The target was an antitoxin Xre/MbcA/ParS-like toxin-binding domain-containing protein from Gammaproteobacteria.

Target sequence: MATSPNDVSLFKTNAVALKLFLHIANEWQLTPVQRRQLFSFLTNQQYEAWMSGELNSEHTDLLILASQLMNIYKQLHQIFADPIQANRWIFKSNSELQGLSGYDLILQKSLVGATDLNSYLASQVN

Starting nanobody, numbered sequentially like the target: QVQLVESGGGLVQPGRSLRLSCAASGYPVGFYLMAWYRQAPGKQRELVASILQFFPPKYADSVKGRFTISRDNGKNTVYLQMNSLKPEDTAVYYCNVNLSNYWGQGTQVTVSS

Modelled complex:
Amino acid sequence: MATSPNDVSLFKTNAVALKLFLHIANEWQLTPVQRRQLFSFLTNQQYEAWMSGELNSEHTDLLILASQLMNIYKQLHQIFADPIQANRWIFKSNSELQGLSGYDLILQKSLVGATDLNSYLASQVN
Amino acid sequence: QVQLVESGGGLVQPGRSLRLSCAASGYPVGFYLMAWYRQAPGKQRELVASILQFFPPKYADSVKGRFTISRDNGKNTVYLQMNSLKPEDTAVYYCNVNLSNYWGQGTQVTVSS
């Protein structure tokens, strides 16, 4: 294994993103297929390496999506006192999202979808 | 959409400091990857610094130890503190959100030697 200071930093950064994502994915009870589909911008090799803690290349889109998912998760738990409601919301059809669930919006529009969902949830706290 | 306004540039002598500001409207800066880029005449725009919630700030090697990116969520503003300025830092500096295609006018920083 080739190791340099940049390689170690990228492993750590990708590991933080993985920890954030796995926590959220477990709470939302995403299936392996649902998890994979959220990161369609990664090749299969990149996704498998990330899941196994071996991804050592820079992927800004991965970091953005992981951060956006954590913000969505936090906002849902601020909106709903019941954590079961918070964790189930991501799959509920929503008329204000043109019938899409939050998950569907992210799947359909990737980073733009996650950004739109964060903005939508922020507007619900008024 | 998010609207970004850069300010704080100017003409300074080498070794001095400047603080750039990026005032945002629309959405909270804390939800986005916020970045400073710079473009010198005849050169490609290059990443200077970025900040993303839950991750450490990232810096170009040429500015590490001299520049600091930060944000103030209450003012919905991102800053770039530029210390120990060098003539090589001369450029137009741009604020950017989530790697978007949107680019404002930027703010000129000139370090004369």

All structures and binding effects here were computed rather than measured, and may be mistaken.

The first design changed the binder's Gln53 to Ser and Lys58 to Ser, both in CDR2. Gln53 had hydrogen-bonded to target Ser67 and Asn71, and Lys58 had formed a salt bridge with target Glu58. With these edits, the target was predicted to be held more tightly, and this design became the baseline. Of those contacts, only the backbone bond to Ser67 survived. The long, flexible side chains may have cost more to immobilize than their bonds returned, though neither edit was tested alone.

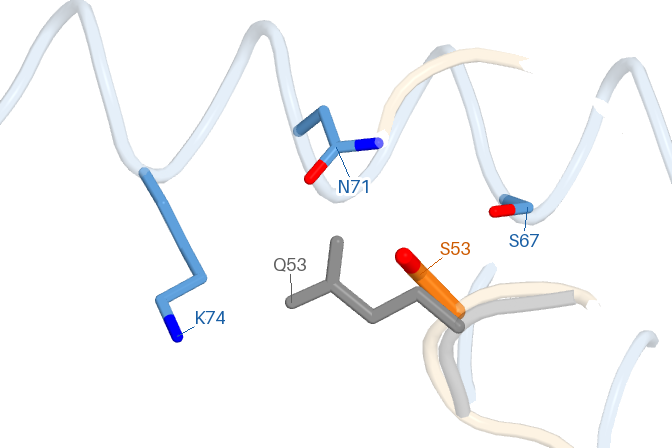
Gln53 to Ser near target Ser67, Asn71 and Lys74, with the old side chain gray, the new one orange and target residues blue. In every panel, a dashed line is a polar contact in that particular model; the text goes by what most predictions agree on, which may be fewer bonds.

Next came Tyr32 to Arg in CDR1 and Phe55 to Leu in CDR2. Tyr32 had rested against target Thr115, and Phe55 against a largely nonpolar helical patch of target Thr13, Val16, Ala17, Leu20 and Leu63. Against the baseline, the pair was predicted to make a far poorer binder. No reliable pose emerged. Leucine may have covered too little of the patch, but the new charge could also have contributed.

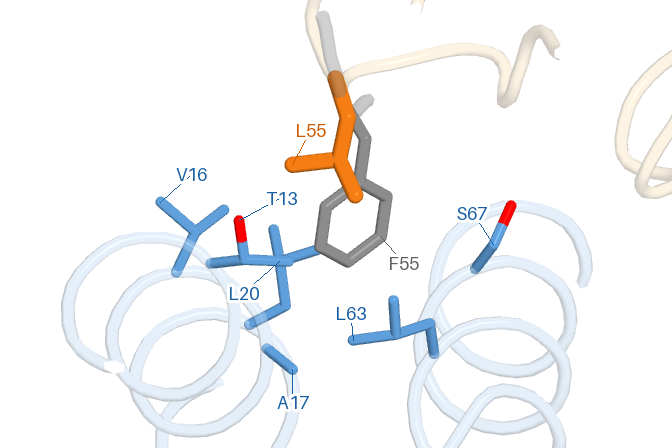
Phe55 to Leu, overlaid on the earlier pose, near target Val16, Leu20 and Leu63.

Leu52 to Trp and Phe55 to Asn altered both the CDR2 leucine lying against target Leu63, Ile64 and Ser67 and the ring covering the nonpolar patch. In the model, the combination seemed highly unfavorable to binding. The binder could not be placed with confidence, perhaps because tryptophan crowded the helix while asparagine left the patch bare.

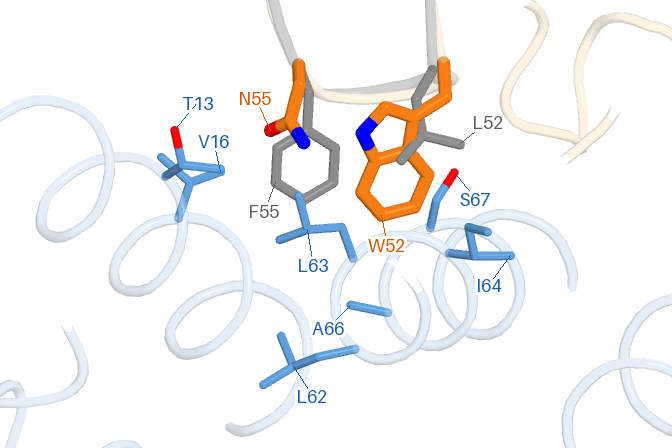
Leu52 to Trp and Phe55 to Asn, overlaid on the earlier pose, near target Val16, Leu63 and Ile64.

Phe31 to Tyr and Phe55 to Tyr each added a hydroxyl, one in CDR1 and one at the nonpolar patch. Phe31 had touched target Asn71, Gln75, Asn118 and Ala122, with a backbone hydrogen bond to Gln68. This design brought a predicted loss of affinity. Tyr31 bonded to target Gln75 but left Asn118 and Ala122, while Tyr55 bonded to the backbone of target Leu63 but left Leu20. The new hydrogen bonds apparently did not repay the lost packing.

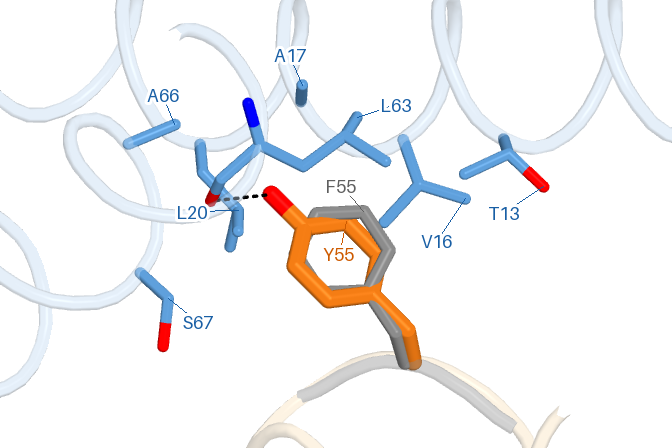
Phe55 to Tyr near target Val16, Leu20 and Leu63.

Tyr27 to Phe removed the hydroxyl from a CDR1 residue that had leaned on target Ser119. Introduced into the baseline, it impaired computed binding. Phe27 made no lasting contact with the target, suggesting that the hydroxyl had helped the side chain reach this polar spot.

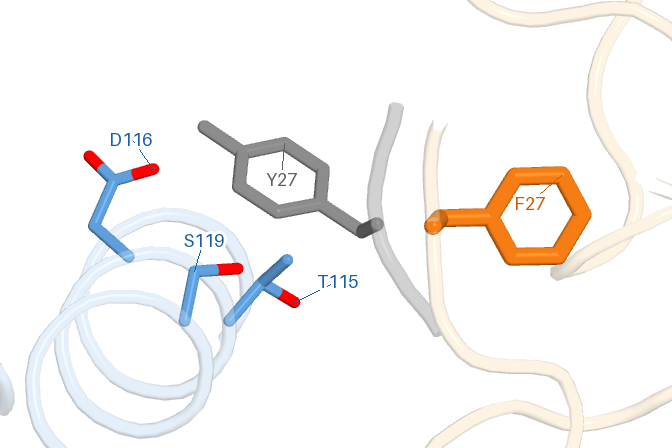
Tyr27 to Phe near target Thr115, Asp116 and Ser119.

Tyr27 to Thr and Phe55 to Pro replaced the rings that had met target Ser119 and the nonpolar patch. The design was predicted to fall far short of the baseline. It gave no dependable structure to inspect, but both side chains were much smaller, and proline may also have distorted CDR2.

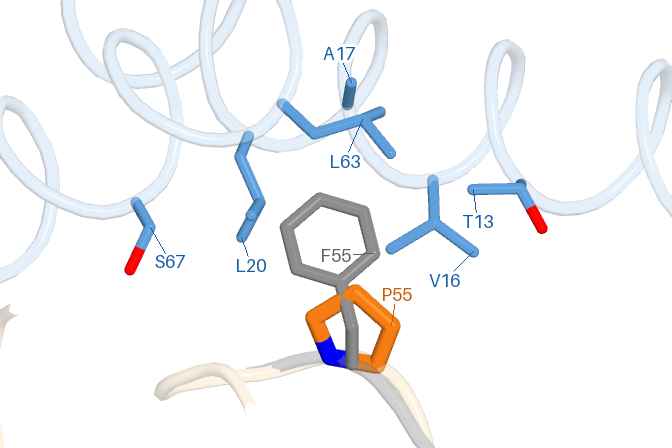
Phe55 to Pro, overlaid on the earlier pose, near target Val16, Leu20 and Leu63.

Leu33 to Val shortened a CDR1 side chain that had sat against target Ile64. With this edit, the target was expected to be held far more weakly. The pose became uncertain. Valine, although also hydrophobic, branches closer to the backbone and probably lacked the reach this contact needed.

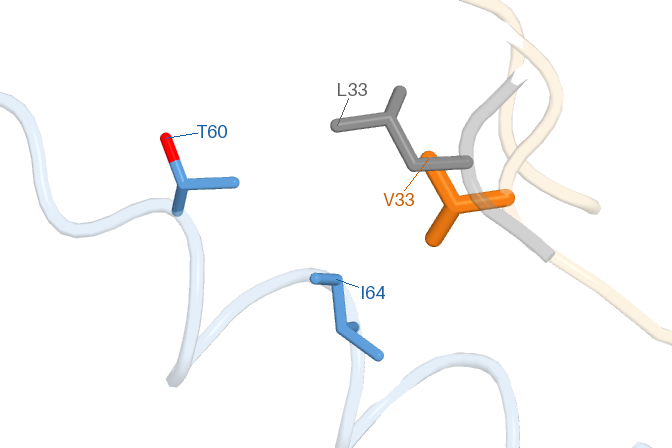
Leu33 to Val near target Thr60 and Ile64.

Phe31 to Asn was paired with Phe54 to Tyr. Both rings had touched target Asn71, and Phe54, in CDR2, had also met target Leu20, Ser67, Met70 and Lys74. The prediction was a much poorer binder than the baseline. Both new residues hydrogen-bonded to Asn71, but Asn31 kept no other partner and Tyr54 lost Lys74. Polar bonds again seemed a poor exchange for broad packing.

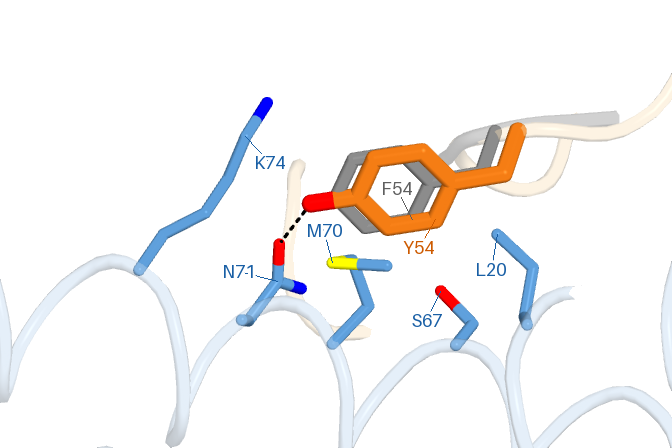
Phe54 to Tyr near target Met70, Asn71 and Lys74.

Tyr27 to Asp and Leu33 to Phe changed the residues that had contacted target Ser119 and Ile64, respectively. Together they appeared strongly unfavorable to modelled binding. Neither new side chain held a stable contact, and the binder shifted: its Tyr32 met target Ser67, while its Phe31 lost target Gln68, Asn71 and Gln75. Either the added bulk or the charge could have displaced CDR1.

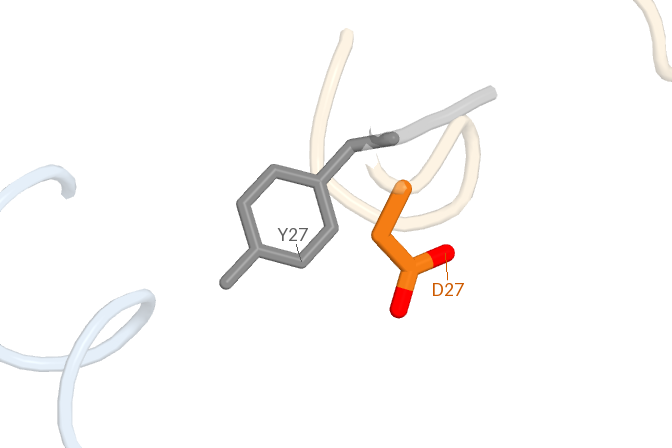
Tyr27 to Asp, with the old binder overlaid on the new pose.

Phe55 to Asn was then made alone, replacing the ring on the target's nonpolar patch. The result was a large loss of predicted affinity, with no trustworthy pose. This edit was therefore damaging even without Trp52, most likely because a small polar amide could not substitute for a broad hydrophobic surface.

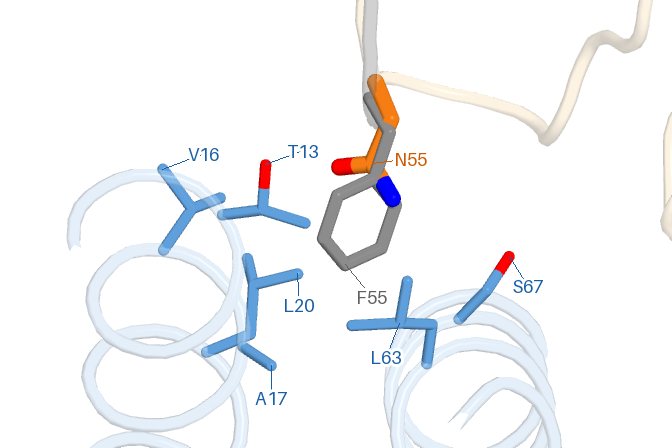
Phe55 to Asn, overlaid on the earlier pose, near target Val16, Ala17 and Leu20.

Tyr32 to Asn put the same amide in place of the ring resting on target Thr115. In this binder, the edit improved predicted binding, and it joined Ser53 and Ser58 in the baseline. Asn32 hydrogen-bonded to target Gln68 and Thr115. Binder Pro28 also settled against Thr115, although Phe31 lost target Gln75. A short amide, able to donate and accept hydrogen bonds, seemed well matched to these polar neighbors.

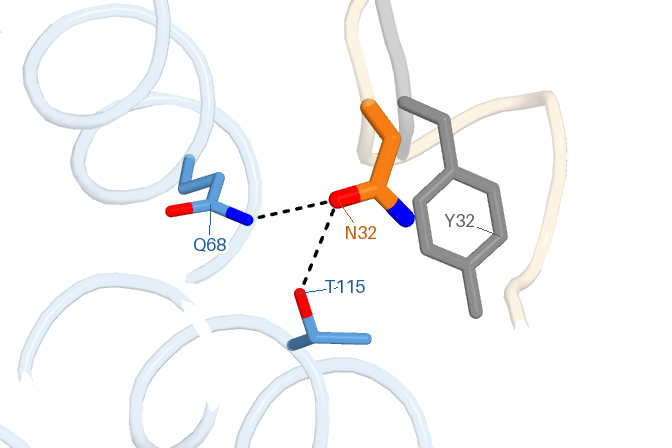
Tyr32 to Asn near target Gln68 and Thr115.

Leu52 to Phe and Phe55 to Tyr enlarged two CDR2 side chains, one of which had lain along target Leu63, Ile64 and Ser67, the other on the nonpolar patch. As modelled, the design greatly underperformed the new baseline. Its position on the target was uncertain. Both old residues had touched Leu63, so enlarging them together may have overfilled the space beside that helix.

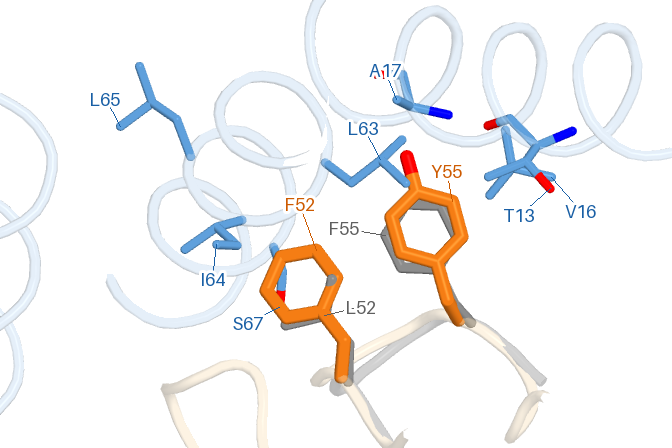
Phe55 to Tyr and Leu52 to Phe, overlaid on the earlier pose, near target Val16, Leu63 and Ile64.

Asn32 to Gln added one carbon to the side chain bridging target Gln68 and Thr115. Had this edit been adopted, the predicted hold on the target would have been weaker. Gln32 only grazed those partners, and binder Pro28 left Thr115. A backbone bond from binder Gly30 to target Asn71 and the return of Phe31 to target Gln75 did not compensate, suggesting that the amide's exact placement mattered.

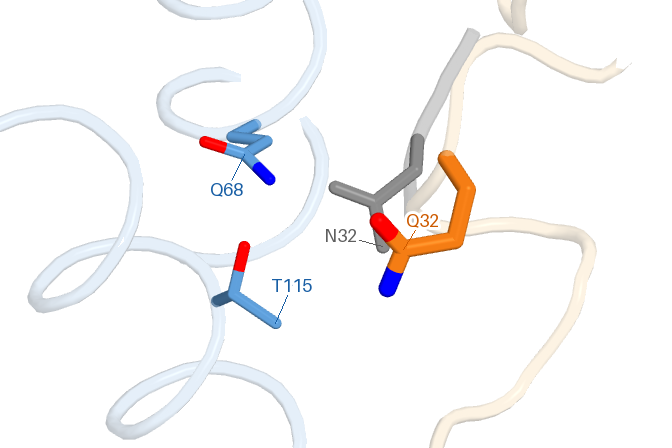
Asn32 to Gln near target Gln68 and Thr115.

Phe31 to Thr replaced a residue whose ring had lain against target Asn71 and Asn118 and whose backbone had bonded to Gln68. Compared with the baseline, it was predicted to leave a far poorer binder. Thr31 kept the backbone bond and still touched Asn71, but it missed Asn118, and binder Pro28 came away from target Thr115. The ring probably spanned a gap that threonine could not, and may have steadied the rest of CDR1.

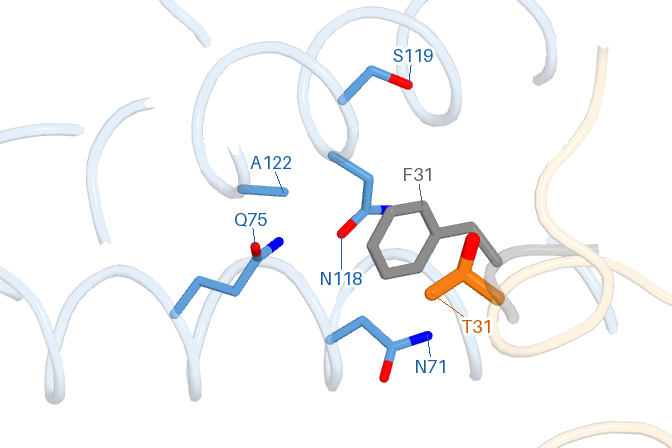
Phe31 to Thr near target Asn71, Gln75 and Asn118.

Tyr27 to Ala was combined with Asn98 to Leu in CDR3. In this baseline, Tyr27 had only brushed target Thr115, while Asn98 had rested on target Ile64. The pair seemed very unfavorable to computed binding. Ala27 found no stable partner, and Leu98 left Ile64 for a faint contact with target Thr60. Binder Phe55 gained target Ser67 and binder Leu99 gained Ile64, but Asn32 lost both hydrogen bonds and Pro28 lost Thr115. Tyr27 may have been supporting the shape of CDR1, though either edit could have been responsible.

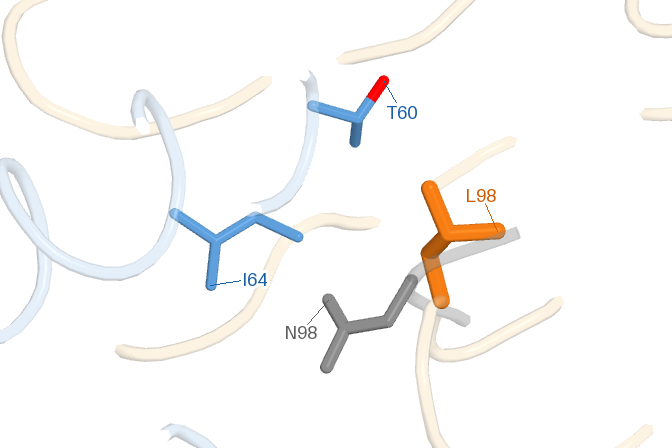
Asn98 to Leu near target Thr60 and Ile64.

Leu33 to Met and Leu52 to Val changed two leucines that had shared target Ile64, with Leu52 also touching Leu63 and Ser67. Predicted affinity dropped sharply. Met33 kept Ile64 and reached target Thr60 as well, whereas Val52 left Leu63 and scarcely met Ile64 and Ser67. The contacts pointed toward the shorter valine, but this design could not separate the two edits.

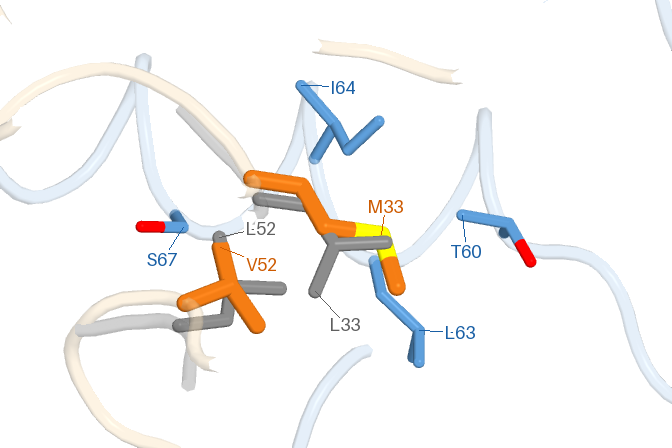
Leu52 to Val and Leu33 to Met near target Thr60, Leu63, Ile64 and Ser67.

Leu52 to Val was next made on its own, shortening the side chain that had met target Leu63, Ile64 and Ser67. Placed in the baseline, it severely impaired modelled binding. Val52 again only skimmed Ile64 and Ser67. Valine was thus enough for a large predicted loss without Met33, probably because it left a gap against the target's helix.

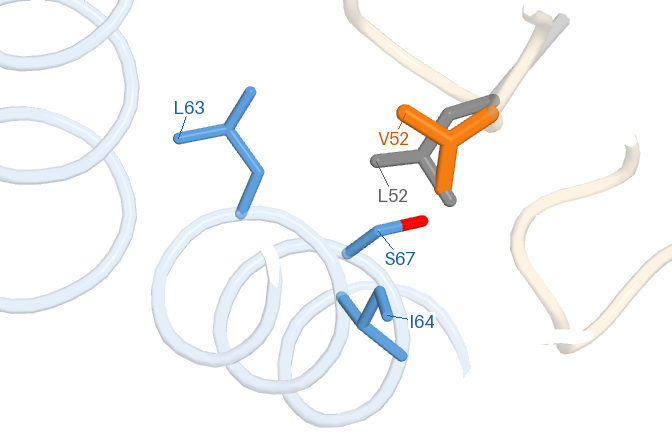
Leu52 to Val near target Leu63, Ile64 and Ser67.

Phe31 to Leu and Leu33 to Lys altered the residues on either side of binder Asn32. Phe31 had contacted target Gln68, Asn71 and Asn118, and Leu33 had touched Ile64. In the prediction, the design trailed the baseline by a wide margin. The new residues kept those partners, and Lys33 added a salt bridge to target Glu58. Between them, however, Asn32 lost both hydrogen bonds, and nearby Pro28 left target Thr115. The likely cost lay in these disturbed neighbors, which the salt bridge did not offset.

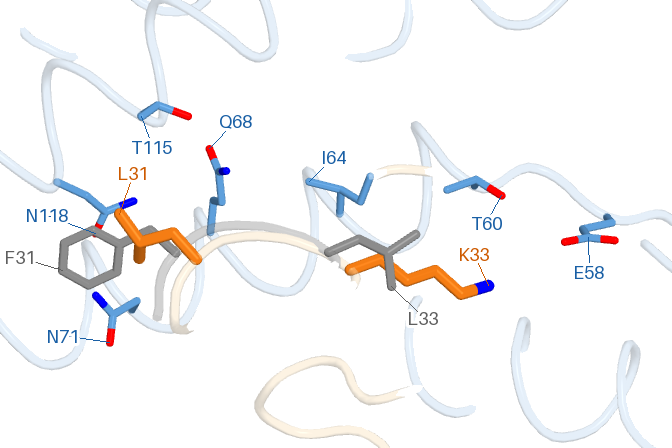
Phe31 to Leu and Leu33 to Lys near target Glu58, Ile64, Asn71 and Asn118.

Leu52 to His and Ser53 to Pro changed adjacent CDR2 residues. Leu52 had rested on target Leu63, Ile64 and Ser67, and Ser53 had made a backbone hydrogen bond to Ser67. With both edits, the target was expected to be held much more weakly. No convincing pose was found. Histidine is more polar than leucine, and proline restricts the backbone and lacks its amide hydrogen, so either could have spoiled the fit.

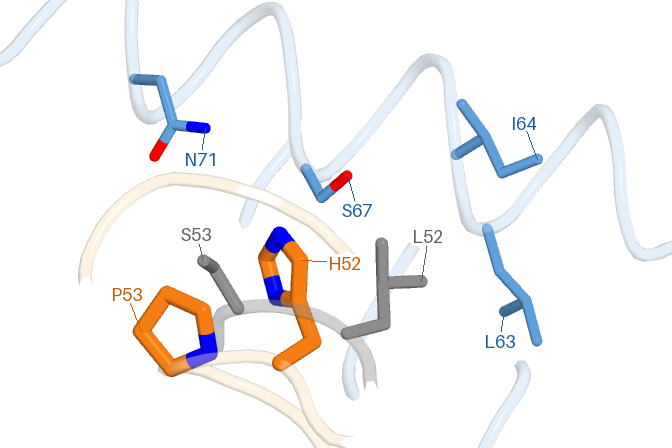
Leu52 to His and Ser53 to Pro, overlaid on the earlier pose, near target Leu63, Ile64 and Ser67.

The best design overall carried Tyr32 to Asn, Gln53 to Ser and Lys58 to Ser. It was predicted to bind far better than the starting nanobody, and its interface was modelled with confidence.

Final sequence: QVQLVESGGGLVQPGRSLRLSCAASGYPVGFNLMAWYRQAPGKQRELVASILSFFPPSYADSVKGRFTISRDNGKNTVYLQMNSLKPEDTAVYYCNVNLSNYWGQGTQVTVSS

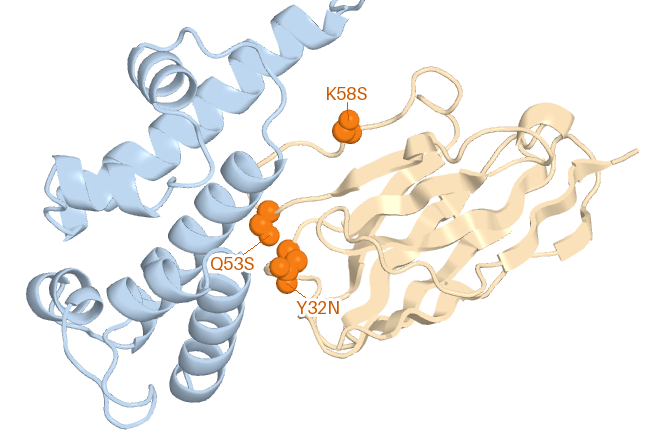
The final complex, with the target pale blue, the binder pale orange and the edited side chains Asn32, Ser53 and Ser58 as orange spheres.

Taken together, the predictions favored closely fitted hydrophobic side chains along the target's helices: Phe55 on the patch around target Val16, Leu20 and Leu63, Leu52 against target Leu63, Ile64 and Ser67, and Leu33 against Ile64. Binder Phe54 covered target Met70 and its neighbors, while Asn98 and Leu99 met target Ile64 and Thr60, though none of these three was tested alone.

On the target's more polar surface, the predictions favored a ring at binder position 31, spanning target Asn71 and Asn118, and a short amide at 32, bonded to target Gln68 and Thr115. They also favored keeping Tyr27 and placing small serines at 53 and 58, judged as a pair. They argued against shortening Leu33 or Leu52, putting small polar residues at 31 or 55, and lengthening Asn32. Designs with rings at 33 or 52, or proline in CDR2, also fared poorly, though always alongside other edits. New hydrogen bonds or salt bridges generally brought no predicted gain when they came at the expense of close packing or of the bonds made by Asn32.